Client: My target is the allosteric (dimerisation) domain-containing protein of bacterial 2-isopropylmalate synthase LeuA: MFESQDNRMSSTTLIRFARPESTEDRQASYTLRPTGRPAAPRSSSVTYRSDRRSQRIDRRRSRTFAEDPFRARFGRHLPSGMRQEARGMEWRTFVATYAPENIRVESLRSTRLTAGRRNYEFAVTGLTEGMSTTVSIMSMGAAGAMTQILADHGRRVEILEFHQYDIFEATVTFIYAQHKNTRVWAVGFGADRDTSIASALASAATRLHG

My starting minibinder is: MAERMSFADASDRLFEVKKRRAARAGSPEEARRVRREFFRQFARLLAERRGGINYEDFERRLR

Computed backbone of the complex, before any changes:
Amino acid sequence: MFESQDNRMSSTTLIRFARPESTEDRQASYTLRPTGRPAAPRSSSVTYRSDRRSQRIDRRRSRTFAEDPFRARFGRHLPSGMRQEARGMEWRTFVATYAPENIRVESLRSTRLTAGRRNYEFAVTGLTEGMSTTVSIMSMGAAGAMTQILADHGRRVEILEFHQYDIFEATVTFIYAQHKNTRVWAVGFGADRDTSIASALASAATRLHG
Amino acid sequence: MAERMSFADASDRLFEVKKRRAARAGSPEEARRVRREFFRQFARLLAERRGGINYEDFERRLR
């Protein structure tokens, strides 16, 4: 139901530009993988929306490392664009890769202002080497506030995709982010939605800017 | 001598414990209880990770 009519979503997940096998150089293709497997266009699957079935036939069994590490632990799939690169990762590797804490949001508080704006007060470590700082900024939302704080400290991040799940009493946010010609996935966990978003942006900034 | 754990280590340990308890669950109701407790403890880890997670307190909660 969500798909069509709402562009925001489609641009992130559905339309992955199957850019022409741009990397086509043979090379890449056969080494990996299972060419043998009738790469059935992957079911461009999307069709399933109706029901086909993205089969998970062989995998249901051995789940040693062939599973989506997030689904095995939380019962929810990773965003589709993240699944291949994260496939089979052990949890510690997943966290170290996608949720590095070089920039950490130590606390986040917001106070309602007028006209839908809020004052966001962040305590963040790592924006300046080895230092902690408190920054306040007015914004319509935590993503905008954190993005601006990062940009003000030389760590601009552009969000290309945004996905968020509630996990009982916690929240996880996945961001596909870009700076210049580099794009990365990042993950942020938080006890509430705003903290989860800010943590994901901090991790994205770390992965994009080093 | 308070030993500390990282969030990655603590959450990994928590998943291991959950997996074992879920495998021993004798009913669907017990399995659901194991899952709810896991998520509650995971949220607690998120709240306390900033100062480092105290190893002994964490392990005691797992018993």
């Amino acid at each position: 139901m969500f798909e069509s009519q709402d562009n925001r979503m489609s641009s992130t997940t559905l339309i992955r530009f199957a850019r022409p096998e741009s990397t086509e150089d043979r090379q890449a293709s056969y080494t990996l993988r299972p060419t043998g497997r009738p790469a059935a266009p992957r079911s461009s699957s999307v069709t399933y929306r109706s029901d086909r079935r993205s089969q998970r036939i062989d995998r249901r069994r051995s789940r040693t490392f062939a599973e989506d590490p997030f689904r095995a632990r939380f019962g929810r799939h990773l965003p589709s664009g993240m699944r291949q690169e994260a496939r089979g990762m052990e949890w510690r590797t997943f966290v170290a890769t996608y949720a590095p804490e070089n920039i950490r949001v130590e606390s986040l508080r917001s106070t309602r202002l007028t006209a839908g704006r809020r004052n966001y007060e962040f305590a963040v470590t790592g924006l300046t080497e080895g230092m902690s700082t408190t920054v306040s900024i007015m914004s319509m939302g935590a993503a905008g506030a954190m993005t601006q704080i990062l940009a003000d400290h030389g760590r601009r991040v552009e969000i290309l995709e945004f996905h968020q799940y509630d996990i009982f009493e916690a929240t996880v946010t996945f961001i596909y982010a870009q700076h210049k010609n580099t794009r990365v996935w990042a993950v942020g966990f938080g006890a509430d939605r705003d903290t989860s978003i800010a943590s994901a942006l901090a991790s994205a900034a770390t992965r994009l800017h080093g | 001598m308070a030993e500390r754990m990282s969030f990655a280590d603590a959450s990994d340990r928590l998943f291991e414990v959950k997996k074992r308890r879920a495998a021993r669950a004798g009913s669907p109701e017990e399995a659901r209880r194991v899952r709810r407790e896991f998520f509650r403890q995971f949220a607690r880890l998120l709240a306390e990770r900033r100062g480092g997670i105290n190893y002994e307190d964490f392990e005691r909660r797992l018993r």

What is the site like?

Consultant: The target offers a hydrophobic surface, including Phe74, Trp91, Val95, Phe168 and Phe189, alongside charged Arg92, Glu101 and Glu106. The binder lays its first two helices against it. All structures and binding effects here are computed, not measured.

Client: Does mutating the binder's serine 11 to aspartate and phenylalanine 15 to tryptophan weaken binding?

Consultant: Yes, the predicted loss is large, and no reliable pose emerges. Ser11 hydrogen-bonds to the target's Trp91, while Phe15 rests on target Arg73, Phe74 and Trp91. Either added charge or added bulk could disturb that patch.

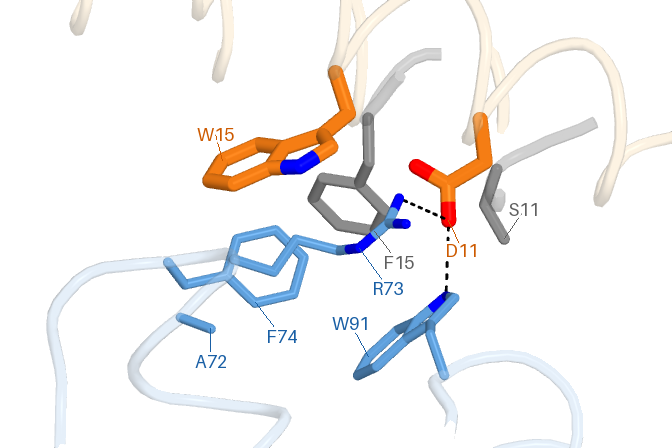
Serine 11 to aspartate and phenylalanine 15 to tryptophan near target Arg73, Phe74 and Trp91, with old side chains gray, new ones orange and target residues blue. Only one of the repeated predictions is pictured each time, with dashes for its possible hydrogen bonds; only those that persist from model to model count as bonds in the text.

Client: Tell me whether affinity rises or falls with phenylalanine 38 to glutamine, phenylalanines 39 and 42 to valine, and alanine 43 to glutamate.

Consultant: Predicted affinity falls sharply, with no dependable pose. All three rings lie against the target's Phe74, so replacing them probably strips away hydrophobic cover. Glu43 may also repel target Glu169, which Ala43 touches.

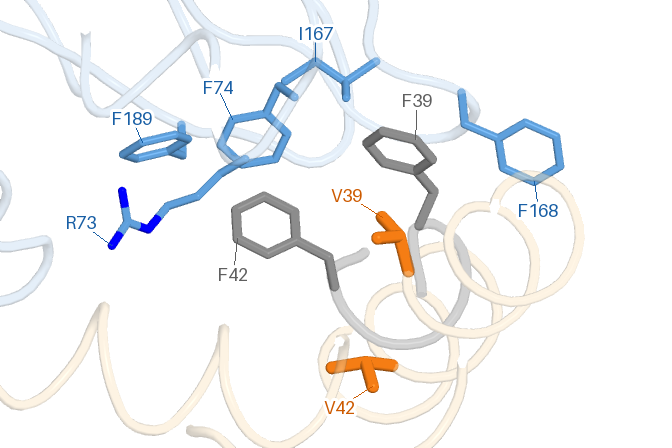
Phenylalanines 39 and 42 to valine, overlaid on the earlier pose, near target Phe74, Phe168 and Phe189.

Client: Summarise the effect of phenylalanine 39 to leucine, arginine 50 to proline, glycine 51 to lysine and tyrosine 55 to arginine.

Consultant: Enhanced binding is predicted, and this candidate becomes the baseline. Leu39 keeps the target's Phe74 and Phe168 but loses Ile167. Pro50 still touches target Glu106, without arginine's hydrogen bond to its backbone. Positions 51 and 55 make no lasting contact either way, and the binder's Phe15 leaves target Phe74 and Trp91. The contacts don't explain the gain.

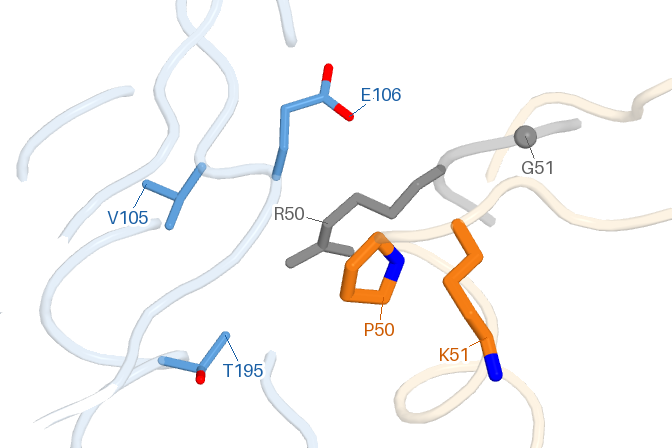
Arginine 50 to proline and glycine 51 to lysine near target Val105 and Glu106.

Client: From that baseline, is binding weakened by lysine 18 to phenylalanine, leucine 39 to histidine, phenylalanine 42 to tyrosine and leucine 46 to asparagine?

Consultant: Yes, greatly, according to the prediction, which finds no convincing pose. Lys18 only grazes the target, but the other three cover target Phe74, Phe168 and Phe189 between them. Burying polar groups there is plausibly costly.

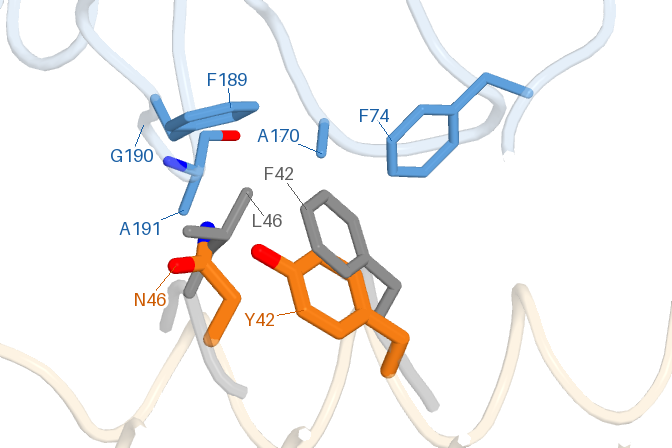
Leucine 46 to asparagine and phenylalanine 42 to tyrosine, overlaid on the earlier pose, near target Phe74 and Phe189.

Client: Do I gain or lose affinity with arginine 35 to lysine and leucine 39 to glutamate?

Consultant: Neither; computed affinity is about the same, so the baseline stays. Lys35 lacks arginine's hydrogen bond to the target's Phe74 backbone, and Glu39 keeps only target Phe168. Binder Phe38, Ala43 and Leu46 also lose contacts, but Phe15 regains target Phe74 and Trp91, and Ala8 reaches target Arg92, perhaps compensating.

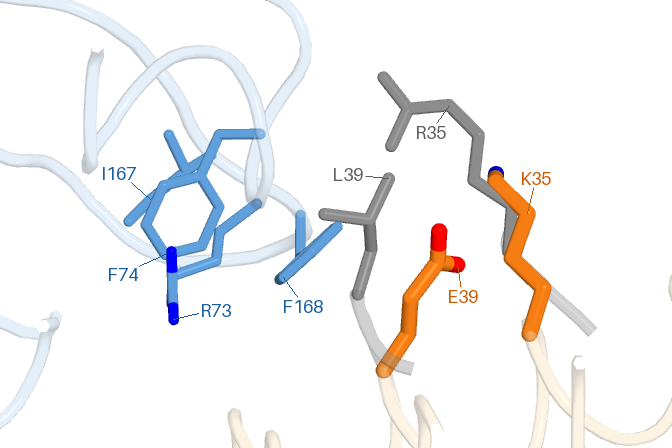
Leucine 39 to glutamate and arginine 35 to lysine near target Phe74 and Phe168.

Client: What follows from aspartate 9 to glycine and arginine 49 to alanine?

Consultant: Reduced binding, in the model. The target's Arg92 loses its salt bridges to both Asp9 and the binder's unchanged Asp12. Ala49 cannot make arginine's hydrogen bond to the target's Phe189 backbone. Either loss could matter.

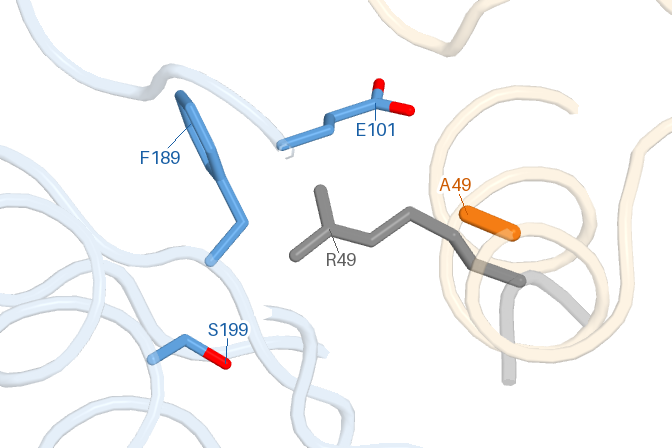
Arginine 49 to alanine near target Glu101, Phe189 and Ser199.

Client: Would phenylalanine 15 to tryptophan, arginine 40 to alanine, leucine 46 to proline and proline 50 to valine weaken binding?

Consultant: Yes, a severe drop is expected, without a credible pose. In the baseline, Phe15 meets target Arg73, Arg40 brushes target Phe168 and Pro50 touches target Glu106. Proline at 46 is one suspect, since it could kink the helix where leucine covers target Phe189 and Gly190.

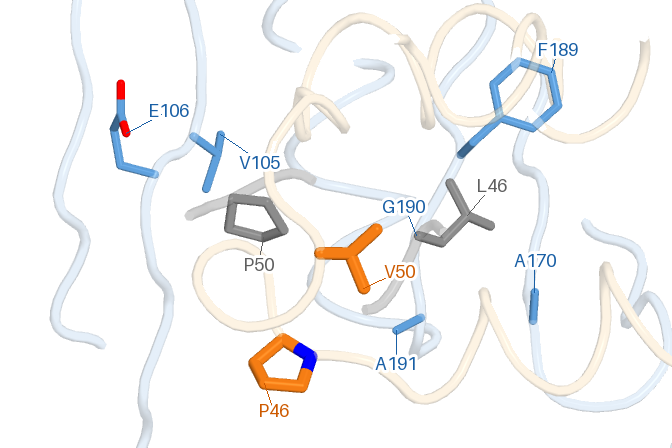
Leucine 46 to proline and proline 50 to valine, overlaid on the earlier pose, near target Glu106, Phe189 and Gly190.

Client: Tell me which way affinity moves with phenylalanine 7 to leucine, aspartate 9 to tyrosine, serine 11 to aspartate and leucine 46 to glutamine.

Consultant: Far downward, by prediction, with no trustworthy pose. Phe7 and Leu46 both contact the target's Phe189, and a smaller or more polar replacement may cover it poorly. Tyr9 also cannot form the salt bridge to target Arg92, and Asp11 puts charge beside target Trp91.

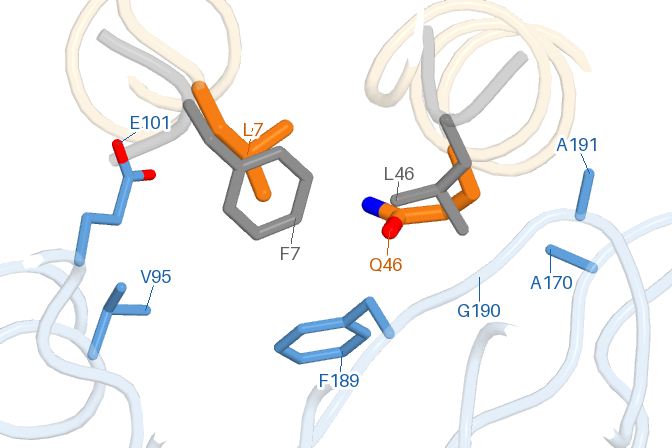
Leucine 46 to glutamine and phenylalanine 7 to leucine near target Val95, Phe189 and Gly190.

Client: Sum up alanine 8 to threonine, aspartate 9 to asparagine, serine 11 to aspartate and phenylalanine 38 to leucine.

Consultant: Much weaker predicted binding, and no settled pose. Thr8 may crowd the target's Val95, Asn9 lacks the charge that pairs with target Arg92, and Leu38 offers target Phe74 less surface. Asp11 recurs, though its share is unknown.

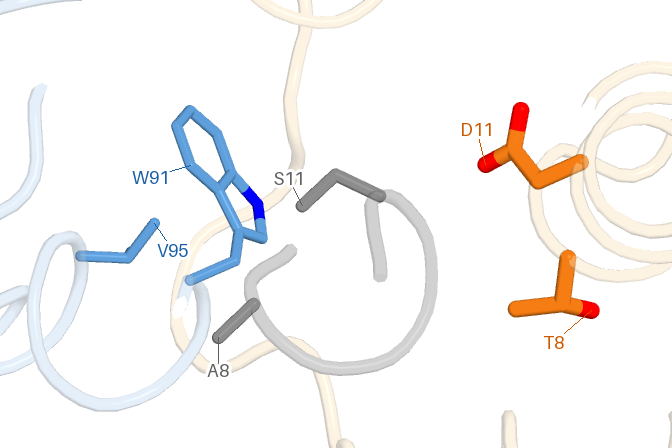
Alanine 8 to threonine and serine 11 to aspartate, overlaid on the earlier pose, near target Trp91 and Val95.

Client: Does binding suffer with serine 11 to aspartate, phenylalanine 42 to tryptophan, alanine 43 to tyrosine and proline 50 to tyrosine?

Consultant: Yes, heavily in the model, which cannot place the binder reliably. Larger rings may not fit where Phe42 meets target Phe74 and Phe189, Ala43 meets target Glu169 and Pro50 meets target Glu106. Asp11 could equally be responsible.

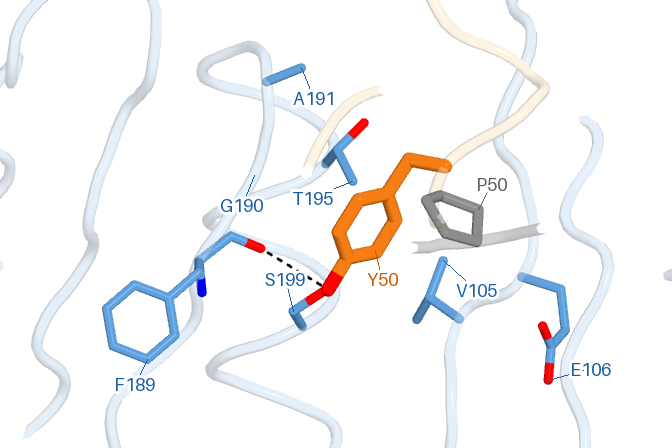
Proline 50 to tyrosine near target Val105, Glu106 and Thr195.

Client: Is affinity gained or lost with phenylalanine 7 to methionine and aspartate 12 to tyrosine?

Consultant: Much is predicted to be lost, and the pose is uncertain. Flexible methionine may be a poor substitute for a flat ring against the target's Val95 and Phe189. Tyr12 swaps the charge that pairs with target Arg92 for bulk beside target Trp91.

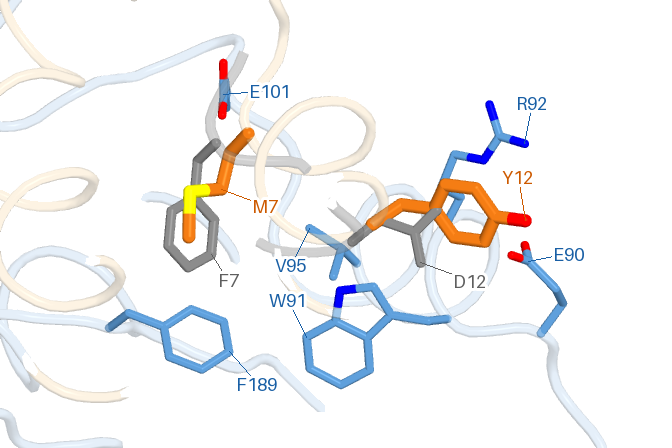
Phenylalanine 7 to methionine and aspartate 12 to tyrosine near target Trp91, Arg92, Val95 and Phe189.

Client: Summarise the consequence of phenylalanine 7 to asparagine and leucine 46 to valine.

Consultant: Greatly reduced binding is computed, with no clear pose. Asn7 brings a small polar group to the target's Val95 and Phe189, while Val46 shortens another side chain touching that same Phe189. This candidate cannot separate their effects.

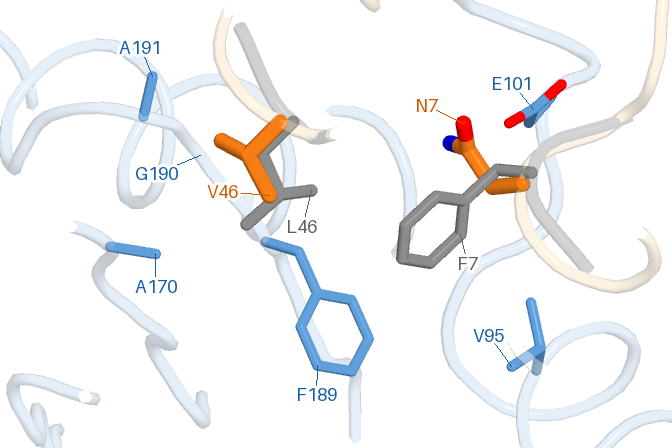
Leucine 46 to valine and phenylalanine 7 to asparagine, overlaid on the earlier pose, near target Val95, Phe189 and Gly190.

Client: Do aspartate 12 to leucine and arginine 49 to proline weaken binding?

Consultant: Yes, they are predicted to. Leu12 still touches the target's Trp91 and Arg92 but forfeits the salt bridge, and Pro49 drops the hydrogen bond to the target's Phe189 backbone. Binder Leu39 also leaves target Phe74. Extra packing by binder Ala8, Phe15 and Leu46 apparently falls short of compensating.

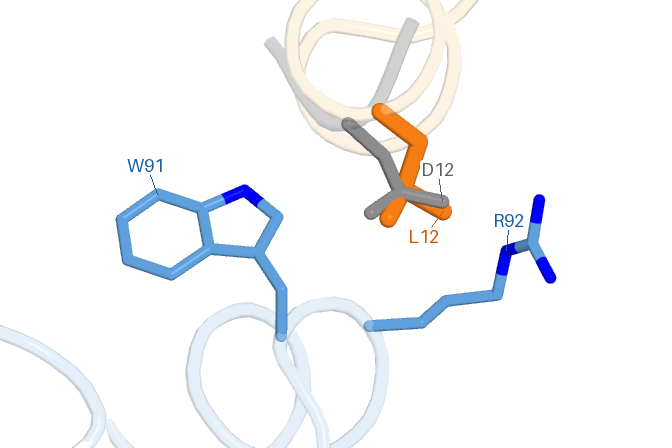
Aspartate 12 to leucine beside target Trp91 and Arg92.

Client: Tell me whether lysine 18 to tyrosine with leucine 46 to valine gains or loses affinity.

Consultant: It gains a great deal of predicted affinity, and both mutations enter the baseline. The pose shifts. Val46 keeps the target's Phe189 and Gly190 and adds Ala170, while binder Arg49 now packs against target Glu101 and hydrogen-bonds to the target's Ala99 backbone. Lys18 skims target Ala72 and Arg73, whereas Tyr18 makes no stable contact. The shorter valine may let the helix settle differently, though tyrosine could contribute. This also points toward Asn7 in the earlier loss with Val46.

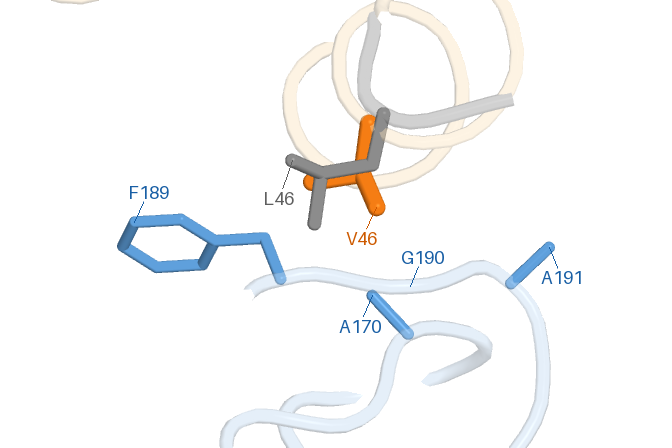
Leucine 46 to valine, with the old binder overlaid on the new pose, near target Ala170, Phe189 and Gly190.

Client: On this baseline, sum up phenylalanine 7 to leucine, leucine 39 to alanine, valine 46 to tyrosine and alanine 47 to valine.

Consultant: Sharply reduced binding is expected, in a shifted pose. Leu7 loses the target's Val95, Phe189 and Glu101, and Ala39 loses target Phe74. Tyr46 reaches toward target Val95 and hydrogen-bonds to target Trp91, while Val47 takes over target Ala170 and Gly190. Binder Asp12 gains a salt bridge to target Arg73, but Ala43 and Pro50 disengage. The new contacts seem to come at the expense of a better arrangement.

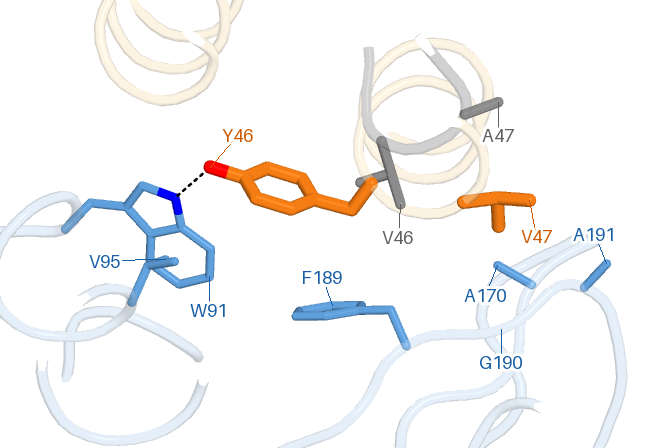
Valine 46 to tyrosine and alanine 47 to valine, with the old binder overlaid on the new pose, near target Trp91, Val95, Ala170 and Phe189.

Client: Do alanine 23 to glutamate and aspartate 57 to glutamate weaken binding?

Consultant: No, predicted binding looks essentially unaffected, and the baseline stays. Neither position engages the target consistently, before or after, which probably explains the tolerance.

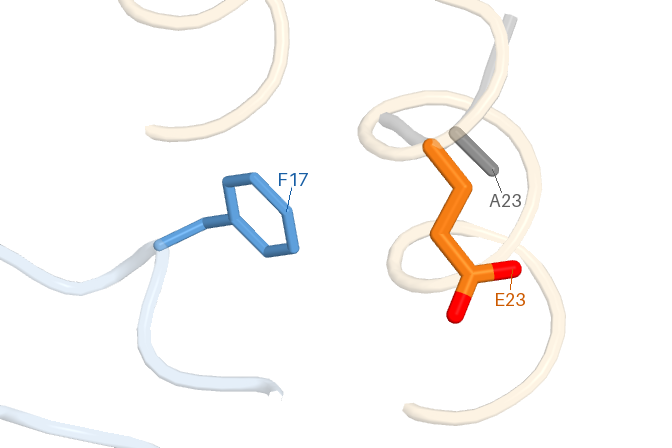
Alanine 23 to glutamate, with target Phe17.

Client: Does affinity go up or down with alanine 8 to lysine, lysine 19 to threonine, leucine 39 to lysine and valine 46 to leucine?

Consultant: Steeply down in the prediction, with no secure pose. Lys19 only brushes the target's Thr13 and Leu14, but the new lysines put long, charged side chains by target Val95, Phe74 and Phe168. Restoring Leu46 may also undo valine's fit.

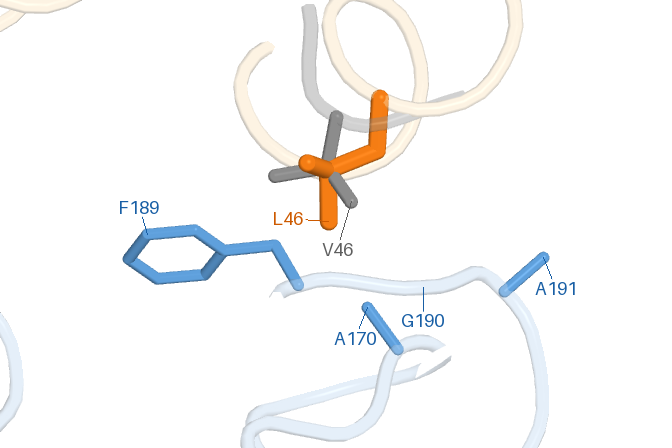
Valine 46 to leucine near target Ala170, Phe189 and Gly190.

Client: Summarise the effect of glutamate 29 to alanine and asparagine 54 to aspartate.

Consultant: Essentially unaltered binding is predicted, so neither is kept. Position 29, in the second helix, and position 54, in a loop, have no lasting target contact in either form.

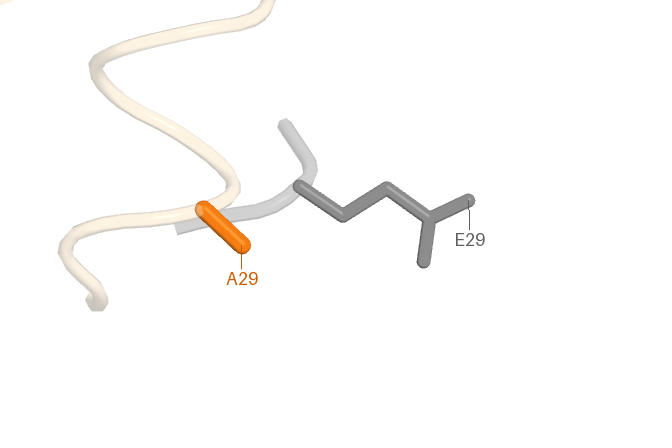
Glutamate 29 to alanine, with no target residue close enough to draw.

Client: Which design comes out best overall?

Consultant: The one carrying Tyr18, Leu39, Val46, Pro50, Lys51 and Arg55. It has a confidently modelled interface and is predicted to bind far better than the start: MAERMSFADASDRLFEVYKRRAARAGSPEEARRVRREFLRQFARLVAERPKGINREDFERRLR

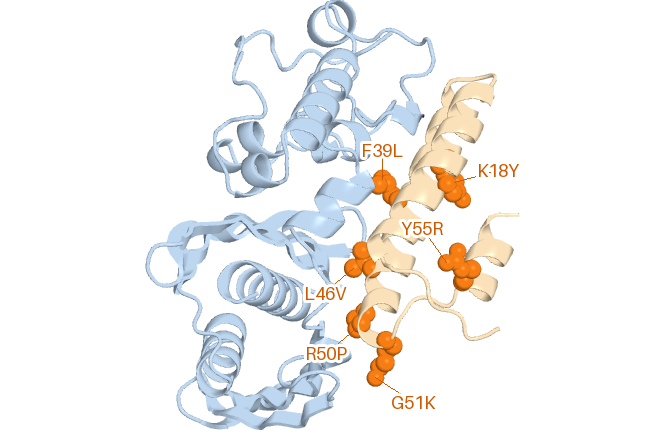
The final complex, with the target pale blue, the binder pale orange and side chains that differ from the start as orange spheres.

Client: So what does this target want from a binder?

Consultant: The predictions favor hydrophobic cover bordered by polar anchors, although mutations come in groups, so individual roles are inferred. Keep Phe7 against the target's Val95 and Phe189, and Phe38 and Phe42 around its Phe74. Compact Val46 suits target Ala170, Phe189 and Gly190. Leu39 serves against target Phe74 and Phe168, though one candidate tolerates glutamate there.

The models also favor small side chains at binder positions 8 and 43, Ser11 hydrogen-bonding to target Trp91, aspartates 9 and 12 beside target Arg92, and Arg49 reaching target Glu101 and the nearby backbone. Avoid replacing Phe7 or Arg49, putting aspartate at 11 or tryptophan at 15, or placing a polar residue, a large ring or proline at 46. Every candidate that does so has weaker predicted binding.